The target is the Sporulation initiation factor Spo0A C-terminal domain-containing protein from Bacteria.

Target sequence: MRFLHACDKLGKKGRNNKEATMIIVKDRKNIELEWQVTEILHEFGVPAHLKGYGYIREAIMMLVEDMEIAHSITKVLYYDIAKKHGTTVSKVERSIRNAVEVSWARGNIEAFEKYFGYSIAGGRRKPCNSEYMVQIADRIRLNSMAC

Starting minibinder sequence: SPTAEELRFIRQAVKMIRMFKELGEREFILRIIRSLSPEDRRVLLELARREGLERVYREFLREVEEEEAQ

A model of the two together, with the target as the first chain:
């Protein structure tokens, strides 16, 4: 059995070991980001069984990586997600909207105030999809700077 | 022994495993464990034991170790 050969994809060369290390480091950073987003969506009461749950998580992760996408939510964000999942922009948007609606109806008011501020949660109507996702992404970006 | 930064991630990993277990996100738990050195996996086992997650963690740890032995 060549376990180390399978785990060390190329096994021999310093450059290959460096590439493997970079892949592991990048994957760990993606794990941490995905966890941060998941923890927030859990706090917001987004049910994990909804299709919109996965789409929102992916959308927020993309926004954290590149906030410029916020200017082109439909043309870039929803399009990329729809393409990846073999569906349409309209279905992605609707699925996300449904998840946001459930979240707002069931969510912990303290969690929303923490991420959106008192004026949004304490007296405002439900956020639109972009506001919901961008605010969460922005808060994650600020929190990574604080650490 | 782990650095302070590694300990921070390992403590977070205990919380991640609890949440992802509750949500049924099995593959995510496996990804967490794969990202850890053998030394860090042992530290995580000790913390999981203290948090009442030892059985859950050992199950996934065994799966990763068997995968890596293939």

All structures and changes in binding described here are predictions rather than measurements.

## Design 1: F9L

F9L is predicted to render the binder far less potent at binding the target. Phe9, in the binder's first helix, rests against target Arg28 and Glu32, whereas with leucine no reliable complex emerges. Hydrophobicity alone may not replace the broad aromatic ring. The starting design remains the current lead.

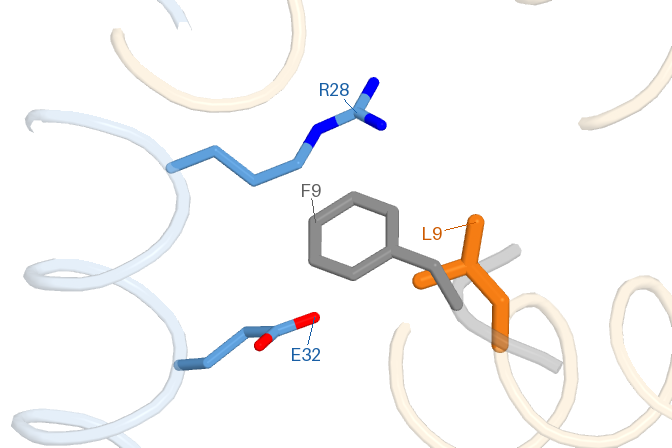
F9L overlaid on the earlier pose, with the old side chain in gray, the new one in orange, and target Arg28 and Glu32 in blue. Only one of the repeated predictions is pictured each time, with dashes for its possible hydrogen bonds; only those that persist from model to model count as bonds in the text.

## Design 2: F9Q+E68Y

Per the model, F9Q+E68Y sharply lowers affinity. The binder loses the ring that met target Arg28 and Glu32, and its placement becomes uncertain. Binder Glu68, in the fourth helix, has no consistent target contact, so F9Q is the likelier cause, although neither substitution is tested alone.

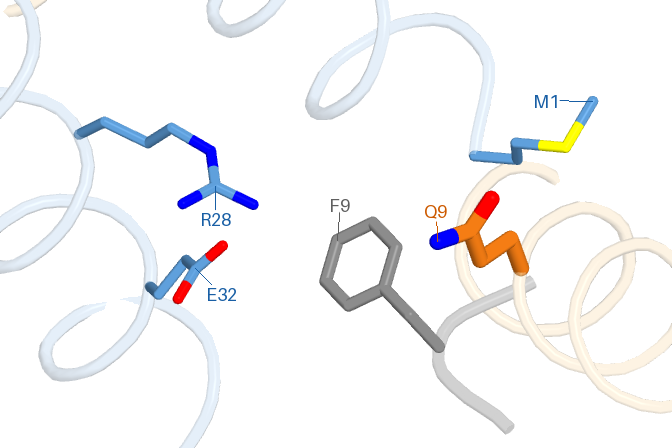
F9Q with target Met1, Arg28 and Glu32.

## Design 3: E25K

Carrying E25K, the binder is expected to attach much less firmly. Glu25, in the loop after the binder's first helix, forms a salt bridge with target Arg57. Lysine reverses the charge, plausibly turning attraction into repulsion, and no dependable binding mode is found.

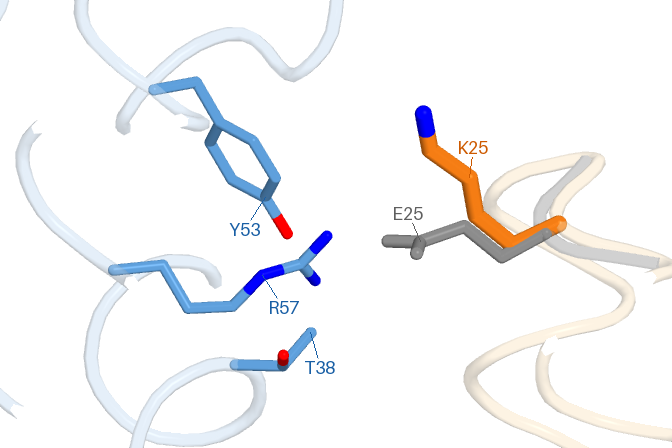
E25K overlaid on the earlier pose, with target Thr38, Tyr53 and Arg57.

## Design 4: F9E

For F9E, the computed consequence is much weaker binding. The ring lying against target Arg28 and Glu32 gives way to a carboxylate, and the binder cannot be placed with confidence. Any attraction to the arginine seems insufficient to offset the lost aromatic surface and the nearby target acid.

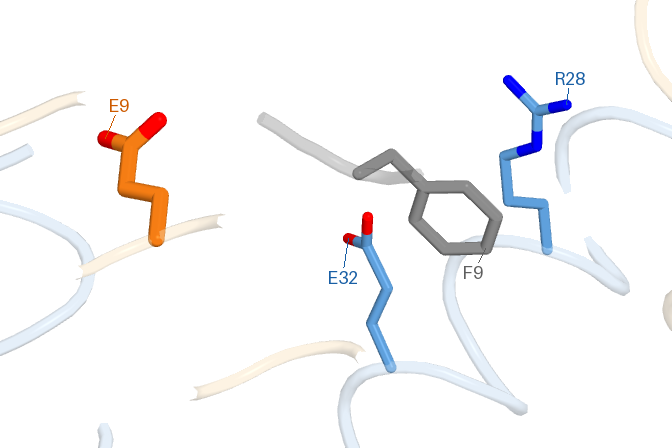
F9E overlaid on the earlier pose, with target Arg28 and Glu32.

## Design 5: F20Y

F20Y renders the binder more potent in predicted binding. In the binder's first helix, Phe20 touches target Trp35 and Thr38; Tyr20 retains the Thr38 contact, and binder Met16 newly meets target Glu32. Tyrosine keeps the ring while adding a hydroxyl that may suit this partly polar surface, although the contacts do not clearly explain the gain. This design becomes the current lead.

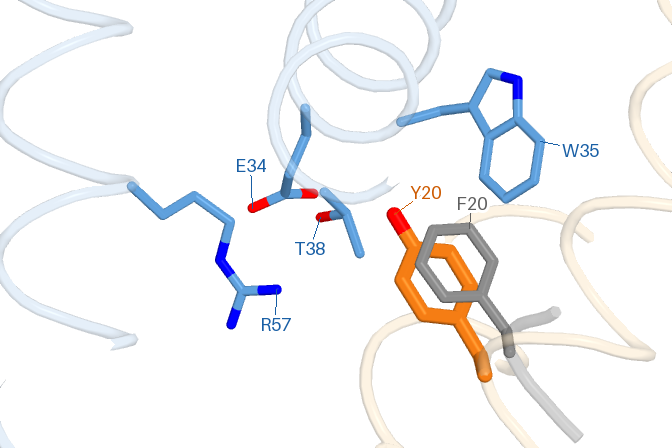
F20Y with target Glu34, Trp35, Thr38 and Arg57.

## Design 6: F9A

According to the model, F9A greatly lowers affinity. In the current lead, binder Phe9 spans target Arg28, Ile31 and Glu32. The methyl group of alanine is presumably too small to cover this patch, and the bound arrangement is left unresolved.

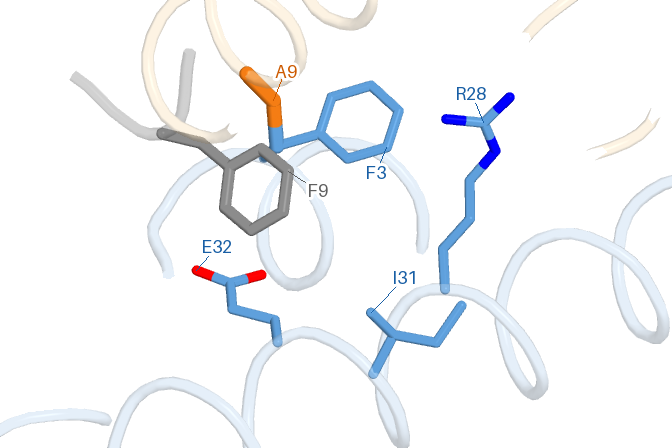
F9A with target Phe3, Arg28, Ile31 and Glu32.

## Design 7: E25I

With E25I, the binder is predicted to attach less firmly. The salt bridge to target Arg57 disappears, and Ile25 only grazes target Trp35, Thr38 and Arg57. Binder Glu22 and Leu23 gain contacts around target His42, while binder Met16 loses target Ile31 and Glu32, and binder Met19 loses target Trp35. The redistributed packing apparently does not compensate for the missing charge pair.

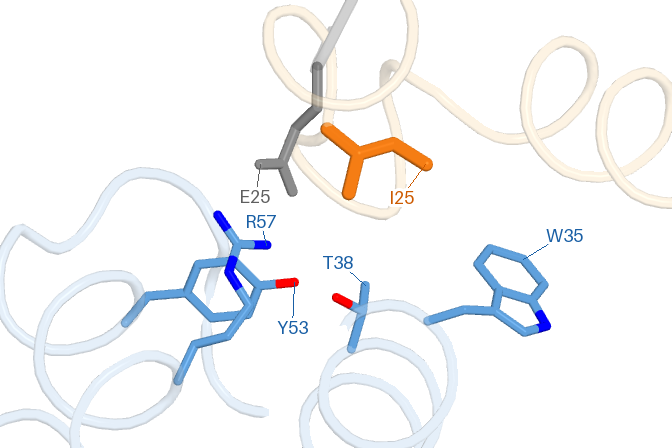
E25I with target Trp35, Thr38, Tyr53 and Arg57.

## Design 8: Q12Y+K15F

Under Q12Y+K15F, modelled binding worsens greatly. In the binder's first helix, Gln12 brushes target Glu32 and Lys15 lies against target Trp35. With both replaced, no credible complex is obtained. The new rings may crowd the interface, but their effects cannot be separated.

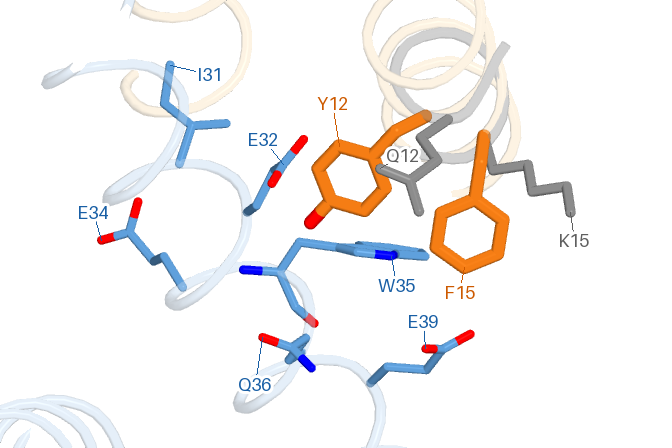
Q12Y+K15F overlaid on the earlier pose, with target residues including Glu32, Trp35 and Glu39.

## Design 9: F28P

F28P is predicted to make the binder far more potent at binding the target. Phe28, early in the binder's second helix, leans on target Glu34 and Arg57, which proline scarcely reaches. Binder Leu23 now meets target Ala48, and binder Glu25 gains packing and a hydrogen bond with target Tyr53. Contacts from binder Met16 to target Glu32 and from binder Arg31 to target Ile31 are lost.

Proline is often tolerated near the start of a helix, and removing the bulky ring may let the neighboring loop settle closer to the target. The current lead now carries F20Y+F28P.

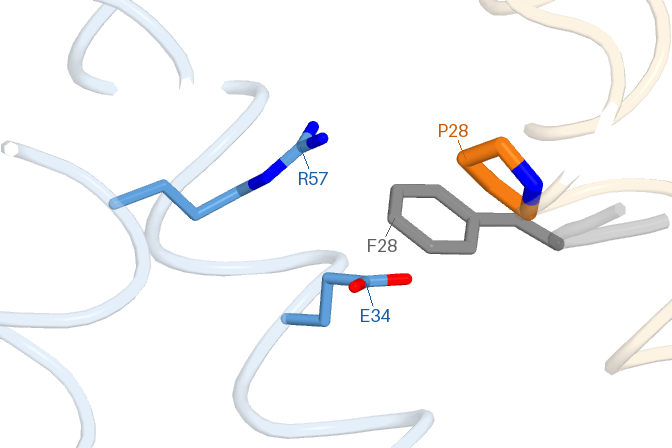
F28P with target Glu34 and Arg57.

## Design 10: F9N

Per the model, F9N reduces affinity severely. Binder Phe9 now contacts target Arg28, Ile31, Glu32 and Trp35, whereas the small, polar asparagine only skims Trp35. The salt bridge between binder Arg8 and target Glu32 also disappears, suggesting that the ring helps hold this end of the helix in place.

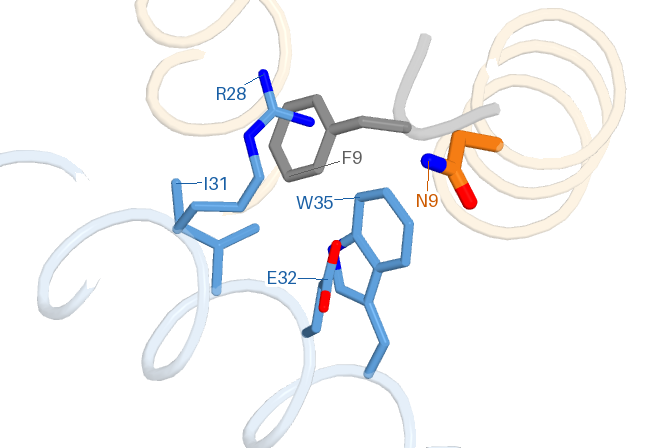
F9N with target Arg28, Ile31, Glu32 and Trp35.

## Design 11: L23R+E25L

Carrying L23R+E25L, the binder is expected to hold the target far less firmly. At the end of the binder's first helix, residue 23 trades target Ala48 for His42. Binder Leu25 can form neither the hydrogen bond to target Tyr53 nor the salt bridge to target Arg57, and makes only glancing contact. This agrees with the earlier losses at position 25, though L23R may contribute.

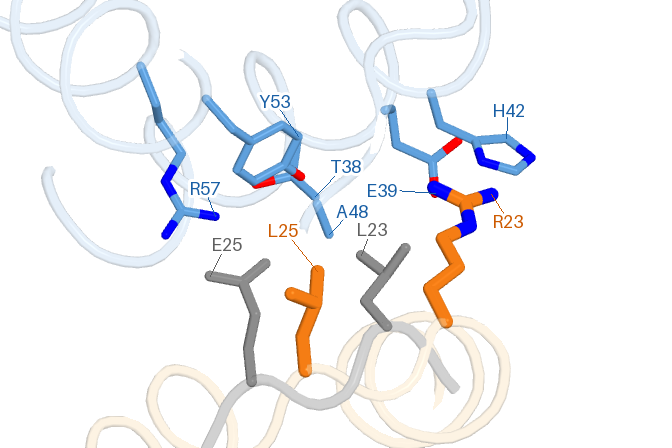
L23R+E25L with target residues including His42, Ala48, Tyr53 and Arg57.

## Design 12: A13N+L36E

The predicted consequence of A13N+L36E is much poorer binding. Ala13, in the binder's first helix, sits against target Trp35, whereas Asn13 hydrogen-bonds to target Arg28. Binder loop residue 36 loses its faint contact with that arginine.

The binder shifts, and its Tyr20 gains a hydrogen bond to the backbone of target Trp35. However, binder Arg8, Phe9 and Leu23 part from target Glu32, Ile31 and Ala48, respectively. Either substitution could drive the rearrangement.

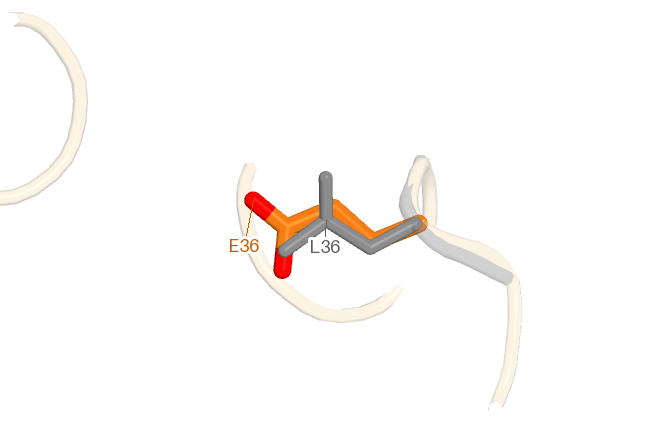
L36E with the old binder overlaid on the new pose and no target residue near enough to draw.

## Design 13: E25D+R31M

E25D+R31M renders the binder far less potent in computed binding. Binder Asp25 preserves the bonds to target Tyr53 and Arg57, but the shorter side chain loses its packing against Tyr53. In the binder's second helix, replacing Arg31 removes a salt bridge to target Glu34, along with a close like-charge approach to target Arg57. Binder Met31 hardly reaches target Ile31, and binder Pro28 gains contact with target Glu34. The lost packing, the lost bridge or both may be responsible.

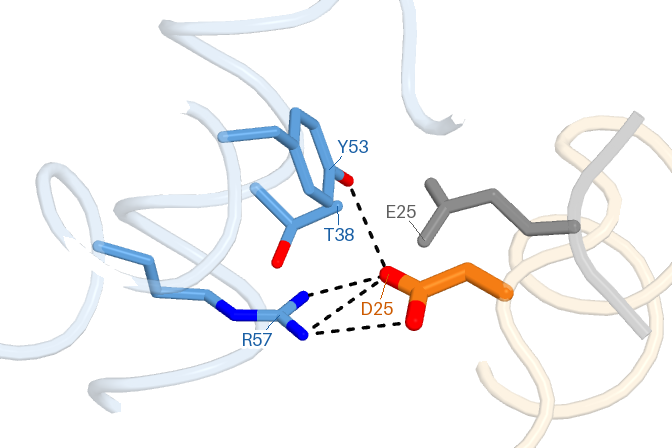
E25D with target Thr38, Tyr53 and Arg57.

## Design 14: F9Y+M19L

In the model, F9Y+M19L boosts affinity. Binder Tyr9 keeps an aromatic ring against target Arg28, Glu32 and Trp35, though it no longer engages Ile31. Further along the first helix, binder Leu19 meets target Glu39 and His42, as methionine does. No new contact explains the gain, and neither substitution can be credited alone. Both join F20Y+F28P in the current lead.

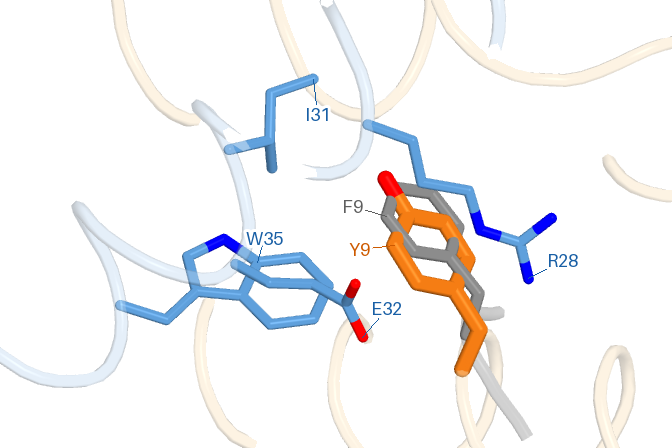
F9Y with target Arg28, Ile31, Glu32 and Trp35.

## Design 15: Y9Q+E25S

Bearing Y9Q+E25S, the binder is predicted to attach much more weakly. It gives up both the ring facing target Arg28, Glu32 and Trp35 and the carboxylate linking it to target Tyr53 and Arg57. No trustworthy placement results, consistent with the sensitivity of each position to single substitutions.

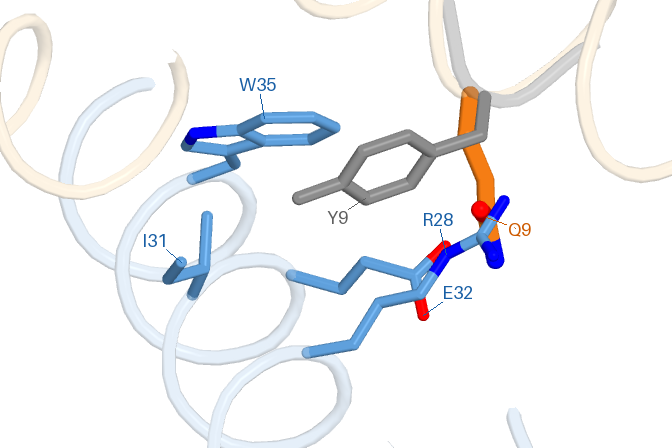
Y9Q overlaid on the earlier pose, with target Arg28, Ile31, Glu32 and Trp35.

## Design 16: M16I

With M16I, predicted binding worsens. Met16, in the binder's first helix, stretches across target Trp35, Thr38 and Glu39. Isoleucine misses Thr38, and the salt bridge from binder Lys15 to target Glu39 is lost. A long, flexible side chain appears to fit here better than a shorter, branched one.

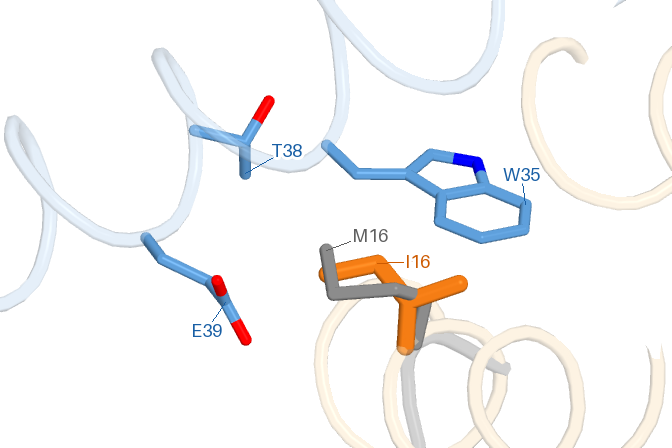
M16I with target Trp35, Thr38 and Glu39.

## Design 17: Y20E

Y20E is expected to leave the binder far less potent at binding the target. In the current lead, binder Tyr20 hydrogen-bonds to target Glu34 and rests on target Trp35 and Thr38. Glu20 instead pairs with target Arg57, the binder moves, and its Glu25 loses both target Tyr53 and Arg57. Besides removing the ring, the substitution may set two acids competing for one arginine.

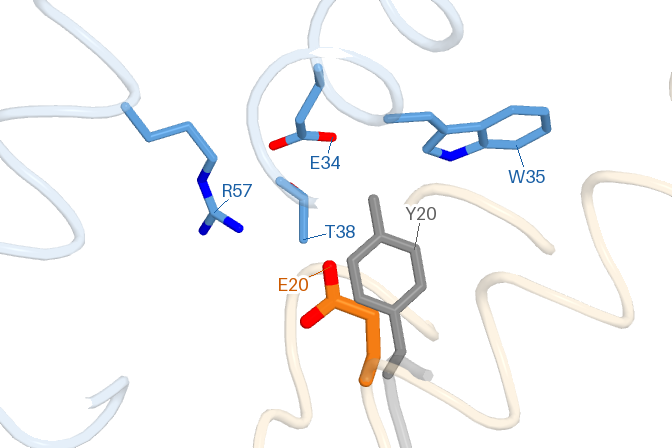
Y20E with target Glu34, Trp35, Thr38 and Arg57.

## Final design and target preferences

The best design carries F9Y+M19L+F20Y+F28P. It is predicted to bind far better than the starting design, with a confidently modelled interface.

Final sequence: SPTAEELRYIRQAVKMIRLYKELGEREPILRIIRSLSPEDRRVLLELARREGLERVYREFLREVEEEEAQ

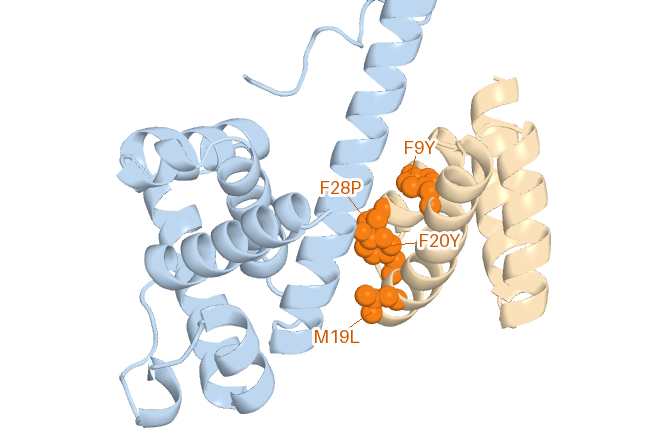
The final complex, with the target in pale blue, the binder in pale orange and the substituted side chains as orange spheres.

The predictions favor a first helix that gathers around target Trp35. This calls for an aromatic ring at binder position 9, methionine over isoleucine at 16, and tyrosine at 20, where it can also hydrogen-bond to target Glu34. Binder Ala13, Leu19 and Leu23 supply further packing, although their individual contributions are not isolated. Beyond that helix, the preferred binder residues are glutamate at 25, engaging target Tyr53 and Arg57, and proline over phenylalanine at 28. Binder Lys15 and Arg31 complement target Glu39 and Glu34, respectively.

The predictions argue against non-aromatic residues at binder position 9, a positive or hydrophobic residue at 25, and glutamate at 20. The pairs Q12Y+K15F, A13N+L36E and E25D+R31M are also disfavored.